Designing a minibinder against an archease domain-containing protein

The binder covers a surface made of one helix, a short stretch of strand and nearby loops, where tyrosines and aliphatic side chains lie among charged ones. This surface belongs to an archease domain-containing protein from a Euryarchaeota archaeon.

Target sequence: MSWWIMPTTADIGFRAFSDSPMGILRESALALQGIQLSDTGKEFLDGHIRHVAEWSIPFGRLDIERTLVRWLEEVLYNSYVEDKWLVESEIFLDQEYLRAQVLWVDSRDVELEIEVKAVTLHDLVVREISPGEVVSGVEGVPAFEGPGWMAQVVLDI

Starting binder, 94 residues: NEVRELVEDALDFIESVIDAVEDAIENLDDAEELEEELEEAKEEFEVAKGYRYYFEDFDDDEDLEDLVDEASSHFRRLLYALGRLKRKIRKLQQ

A model of the two together, with the target as the first chain:
Amino acid sequence: MSWWIMPTTADIGFRAFSDSPMGILRESALALQGIQLSDTGKEFLDGHIRHVAEWSIPFGRLDIERTLVRWLEEVLYNSYVEDKWLVESEIFLDQEYLRAQVLWVDSRDVELEIEVKAVTLHDLVVREISPGEVVSGVEGVPAFEGPGWMAQVVLDI
Amino acid sequence: NEVRELVEDALDFIESVIDAVEDAIENLDDAEELEEELEEAKEEFEVAKGYRYYFEDFDDDEDLEDLVDEASSHFRRLLYALGRLKRKIRKLQQ
Repeated sequence: MSWWIMPTTADIGFRAFSDSPMGILRESALALQGIQLSDTGKEFLDGHIRHVAEWSIPFGRLDIERTLVRWLEEVLYNSYVEDKWLVESEIFLDQEYLRAQVLWVDSRDVELEIEVKAVTLHDLVVREISPGEVVSGVEGVPAFEGPGWMAQVVLDI
Repeated sequence: NEVRELVEDALDFIESVIDAVEDAIENLDDAEELEEELEEAKEEFEVAKGYRYYFEDFDDDEDLEDLVDEASSHFRRLLYALGRLKRKIRKLQQ
């Protein structure tokens, strides 16, 4: 599935869509990383060795909104503190925990266009879209007809 | 208690990162923008140190989870800012 930037005046956001809650967690991480990269940064990542790791957080399907936020915070931590830039993930989502098999690249010289200060709770949405239900588009984001999942996240930049 | 110790450990770690960043900036020419960013981080760290006070005298806790979550969020934002600073320092050292 895919994700789309929601431009705002002072902040930036995205909507992500997928067939599953694991998929929405994956797509949201890709959106977070994609928003930050310049064109040069994207080319830099393509030329680098992928490393494998397992990342985990102690939140899961029982509280999917908290899980999404904590997952994105884990991605940011690895990007900024550990210099491990997530480029792909495979999510295993249990009731109480998330485990991810990730591919990461060394991000020390990656050029960013936008820096993220925090993942916010503002206008946070994580929900299942019923078959035949249409979520109206917003500026820059097409409408989506279920079945599926949607995440909407606003980032502090 | 265990929460108090975790908070102290986190603050000690953050302080050590601030000191390392400050030392690295001292060796750079024309680093005024980075010095401003570091000063902002130090101001944020002074606010973060307030959590030491809240957990030091905490005997009967209601909403302990909320306070821990608030402190954790504050520490993460600070670590992200310091990480971004380290990244900028590395670019200038090249």

The binder meets the target mainly through its third helix. All structures and changes in binding here are computed by a model that judges predicted interfaces, not measured. Each mutant is made from, and compared with, the best design so far, called the incumbent.

1. What does Lys86Asp do in the binder's third helix? Prediction: The mutant scores below the incumbent. Lys86 only grazes target Val81, yet with aspartate the binder has no reliable placement. Repulsion from target Glu82 and Asp83 is one possible cause.

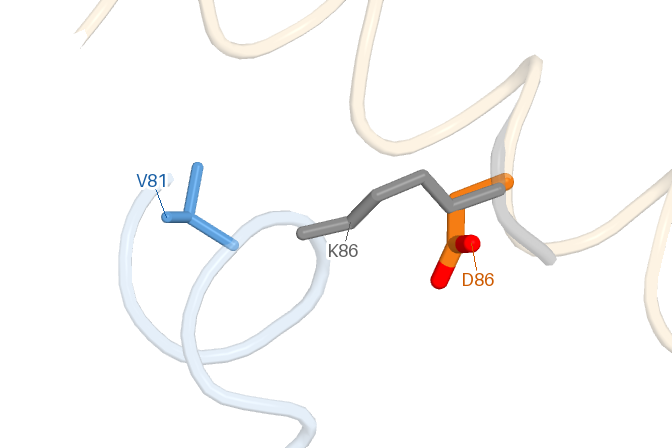
Lys86Asp beside target Val81, with the old side chain gray, the new one orange and the target residue blue. These views use one predicted model apiece and draw its polar contacts as dashes; the discussion ignores those that don't recur across predictions.

2. Does Asp61Glu, in a binder loop, matter? Prediction: It is expected to be neutral, and the incumbent stays. The side chain lengthens with the same charge, and neither version holds a contact with the target.

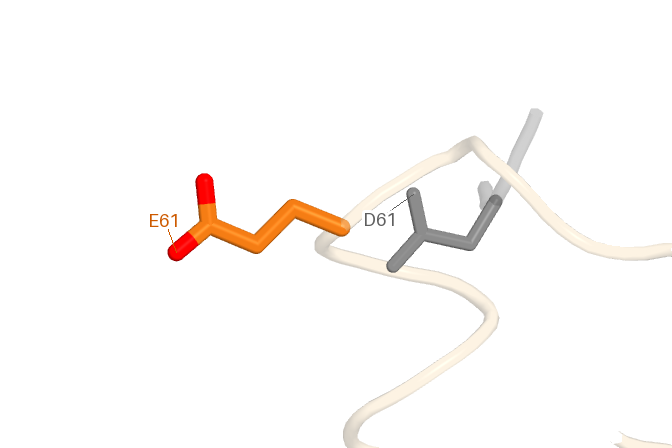
Asp61Glu, with the old binder overlaid on the new pose and no target residue near enough to draw.

3. What about Asp29Glu, in another binder loop? Prediction: This mutant scores about level with the incumbent and is not kept. Neither acid engages the target steadily.

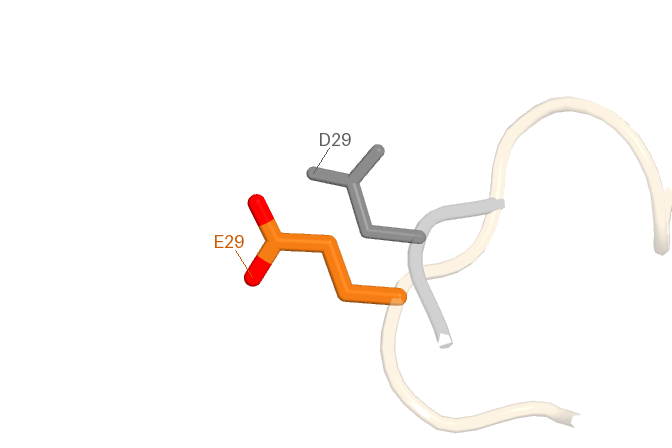
Asp29Glu, with no target residue near enough to draw.

4. How does Arg90Ala, late in the third helix, fare? Prediction: It is predicted to be harmless, though it is not adopted. Alanine gives up a salt bridge to target Asp83 and packing against target Arg108, which suggests that both are dispensable here.

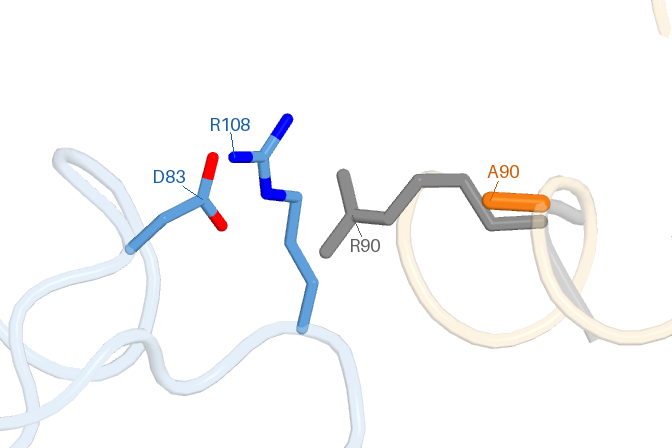
Arg90Ala with target Asp83 and Arg108.

5. What follows from Arg84Trp in the third helix? Prediction: The mutant scores far above the incumbent and replaces it. Like arginine, tryptophan lies against target Tyr80, Glu115 and Lys117, but it lacks the salt bridge to Glu115 and the hydrogen bond to the target's Val116 backbone. Its broad ring probably suits a surface built from a tyrosine and the hydrocarbon stems of charged residues. The binder also shifts: its Glu37 and Arg76 pair with target Lys117 and Glu74 respectively, while its Asp69 loses salt bridges to target Arg66 and Arg70.

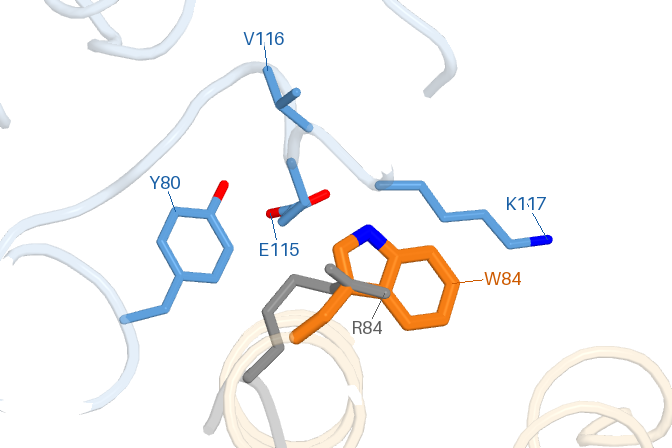
Arg84Trp with target Tyr80, Glu115, Val116 and Lys117.

6. What happens when Leu79Met and Gly83Glu enter the third helix together? Prediction: The pair is predicted to be very harmful and is dropped. Leu79 rests on target Val81, whereas methionine only brushes target Tyr77. Glu83 presses against target Tyr80 and Val81, where glycine made little contact, and binder Trp84 loses its packing with target Tyr80 and Glu115. Crowding at position 83 is plausible, but neither substitution is tested alone.

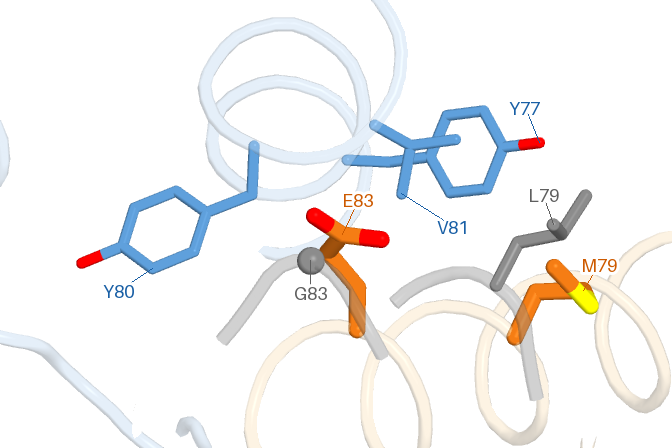
Leu79Met and Gly83Glu with target Tyr77, Tyr80 and Val81.

7. How does the same helix take Trp84Tyr with Arg87Asp? Prediction: This mutant falls far below the incumbent. No dependable bound arrangement emerges. In the incumbent, Arg87 pairs with target Asp83, lies against target Tyr80 and Leu112, and hydrogen-bonds to the target backbone at Ser107 and Val110. A short acid is unlikely to replace that network, although the smaller ring at position 84 may also cost something.

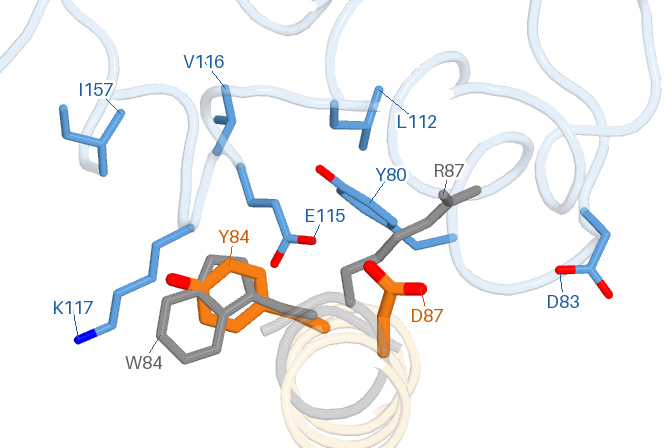
Trp84Tyr and Arg87Asp with target residues including Tyr80, Asp83, Leu112 and Glu115.

8. What is the effect of Gly83Tyr with Lys91Tyr, toward that helix's end? Prediction: The combination is modelled as strongly deleterious. Tyr83 settles against target Tyr80 and Val81. Position 91 trades a salt bridge to target Glu115 and a hydrogen bond to the target's Glu113 backbone for a bond to its Leu112 backbone. The binder moves, separating its Glu37 from target Lys117 and its Leu79 from target Val81. Added bulk, lost charge or both could be responsible.

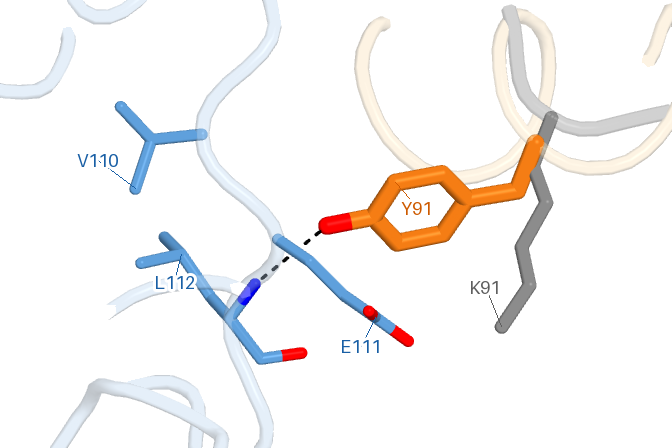
Lys91Tyr with target Val110, Glu111 and Leu112, the old binder overlaid on the new pose.

9. What do Lys86Phe and Lys91Pro do in the same stretch? Prediction: Together they score far below the incumbent. The binder can no longer be placed with confidence. Lys86 has no stable target partner in the incumbent, while Lys91 pairs with target Glu115. Proline removes that charge and may distort the helix, though its effect cannot be separated from phenylalanine's.

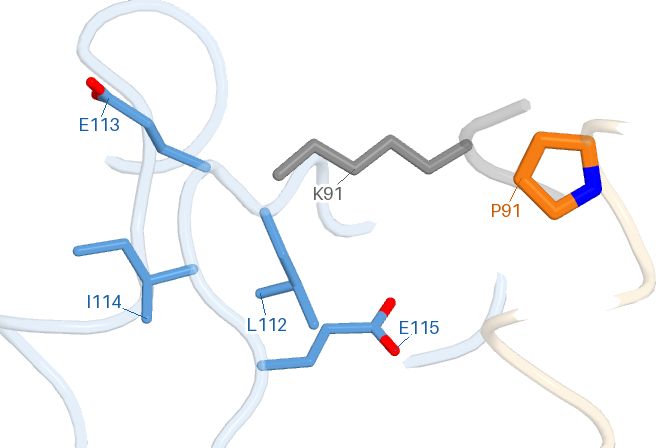
Lys91Pro with target Leu112, Glu113, Ile114 and Glu115.

10. How does Gly83Leu with Arg90Lys, both in the third helix, compare? Prediction: The pair is expected to be severely harmful. The bound position becomes uncertain. In the incumbent, Gly83 skims target Tyr80, and Arg90 hydrogen-bonds to the backbone of target Arg108. Since position 90 tolerates alanine in the starting design, leucine's bulk is the likelier cause, but this is an inference.

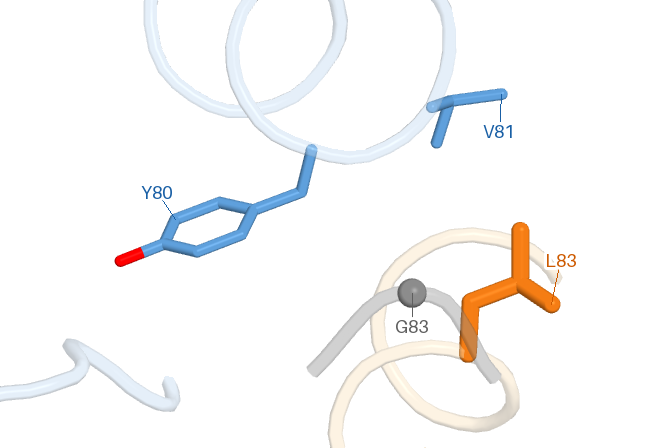
Gly83Leu with target Tyr80 and Val81.

11. What comes of Arg76Tyr and Tyr80Phe, midway along the binder's third helix? Prediction: They are predicted to be beneficial, and the mutant becomes the incumbent. Tyr76 exchanges arginine's salt bridge to target Glu74 for a hydrogen bond and lies along target Glu73, Glu74 and Tyr77. Phe80 loses a hydrogen bond to the target's Val116 backbone, keeps its contacts with target Leu76, Tyr77 and Tyr80, and adds Glu73 and Ala118. As the binder shifts, its Phe13 meets target Tyr77 and its Asp69 regains target Arg66 and Arg70. The two rings may fit the target helix more closely, but neither can be credited alone.

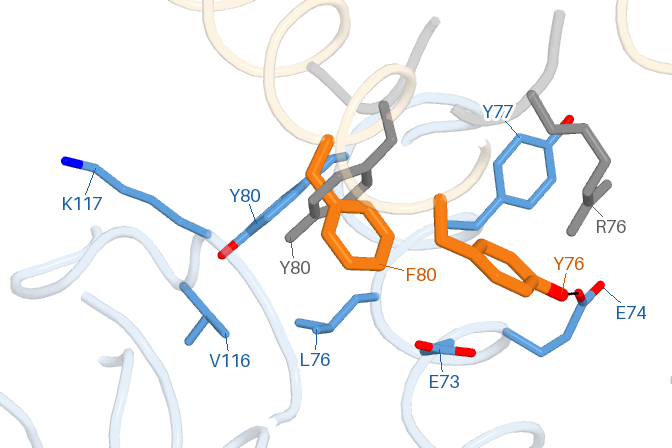
Arg76Tyr and Tyr80Phe with target residues including Glu73, Glu74, Leu76, Tyr77 and Tyr80.

12. What about Val68Ala and Ser72Thr, earlier in that helix? Prediction: The mutant scores above the incumbent, and both substitutions are carried forward. Position 68 has no lasting target contact either way, and threonine rests on target Arg70 as serine does. Elsewhere, binder Ser73 gains a hydrogen bond to target Glu73, and binder Lys86 a salt bridge to target Asp83. These may help, but contacts at the substituted positions do not explain the gain.

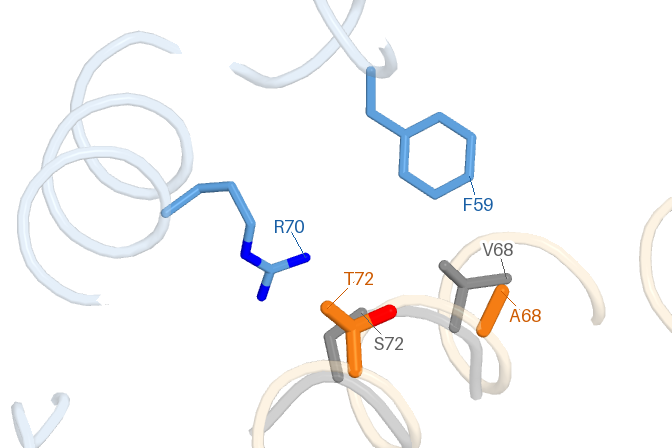
Val68Ala and Ser72Thr with target Phe59 and Arg70.

13. How does Ser73Trp, next along the binder, fare? Prediction: It is predicted to be harmful. Serine's hydrogen bonds to target Arg70 and Glu73 give way to packing against target Ala118 and a bond to the target's Val119 backbone. Binder Arg77 loses its own contact with Ala118. A small polar group appears to suit this charged spot better.

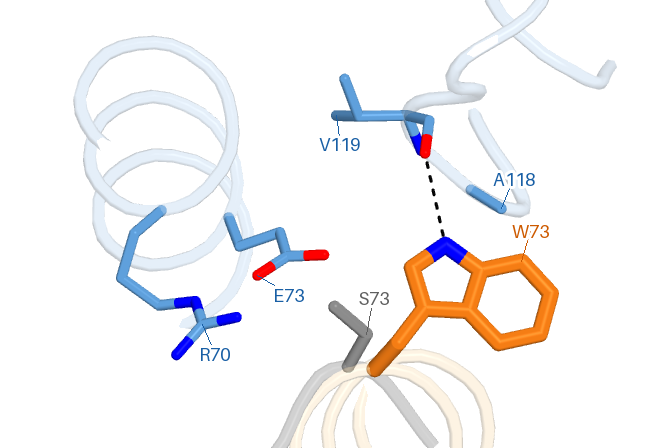
Ser73Trp with target Arg70, Glu73, Ala118 and Val119.

14. What happens when the binder neighbors change together, as Gly83Leu and Trp84Tyr? Prediction: The result scores far below the incumbent. Leucine, like glycine, only grazes target Tyr80 and Val81. Tyr84 touches target Glu115 and Lys117 but lacks tryptophan's packing with target Tyr80 and Leu112, and binder Phe13 leaves target Tyr77. Poorer aromatic packing may explain the loss, with either substitution contributing.

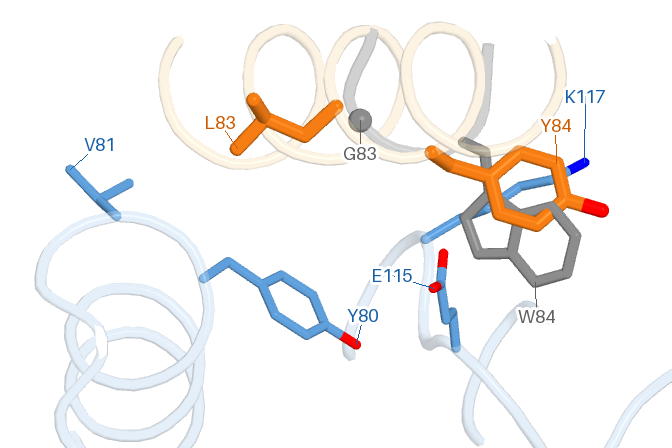
Gly83Leu and Trp84Tyr with target Tyr80, Val81, Glu115 and Lys117, the old binder overlaid on the new pose.

15. What do Phe80Glu and Arg90Tyr do in the third helix? Prediction: They are computed to be highly deleterious. Glu80 still reaches target Leu76 and Tyr80 but loses phenylalanine's contacts with target Glu73 and Tyr77. Tyr90 stays against target Arg108, swapping a salt bridge to target Asp83 for a hydrogen bond to target Asp109. Placing an acid on a largely nonpolar patch is probably costly, though the two effects are not separated.

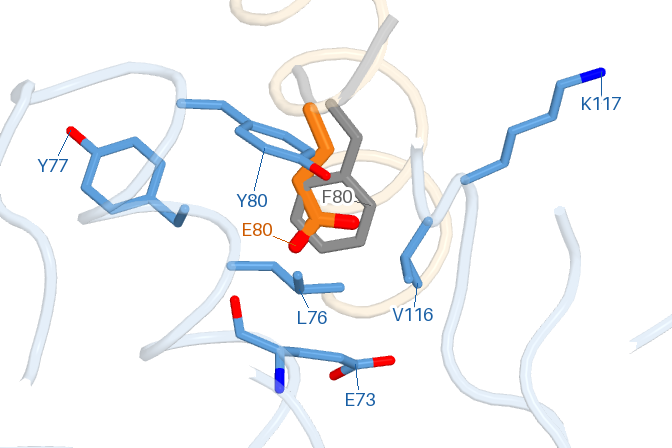
Phe80Glu with target residues including Glu73, Leu76, Tyr77 and Tyr80.

The best design is mutant 12, which carries Val68Ala, Ser72Thr, Arg76Tyr, Tyr80Phe and Arg84Trp. It scores far above the starting binder, with a confidently predicted interface.

Final sequence: NEVRELVEDALDFIESVIDAVEDAIENLDDAEELEEELEEAKEEFEVAKGYRYYFEDFDDDEDLEDLADEATSHFYRLLFALGWLKRKIRKLQQ

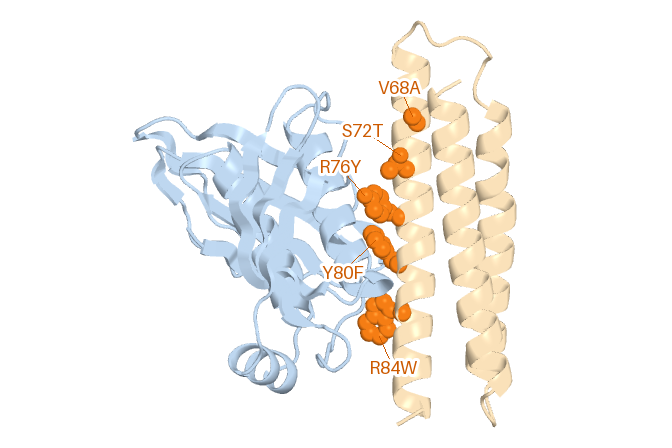
The final complex, with the target pale blue, the binder pale orange and side chains that differ from the start as orange spheres.

The predictions favor a binder helix with an aromatic stripe: Tyr76 and Phe80 against the target helix, and Trp84 against target Tyr80, Leu112 and Glu115. Only tryptophan's benefit is shown by a single substitution. Polar contacts flank the stripe, with binder Asp69 facing target Arg66 and Arg70, a small hydrogen-bonding residue at binder position 73, and binder Arg87 reaching the backbone of a target loop. Binder position 90 appears more forgiving.

The predictions disfavor aspartate at binder position 86 and tryptophan at 73. They also favor keeping Gly83, since every mutant with a side chain there scores far lower, although each carries a second substitution. With the same caveat, they argue against acids at binder positions 80 and 87, tyrosine at 84, and tyrosine or proline in place of Lys91.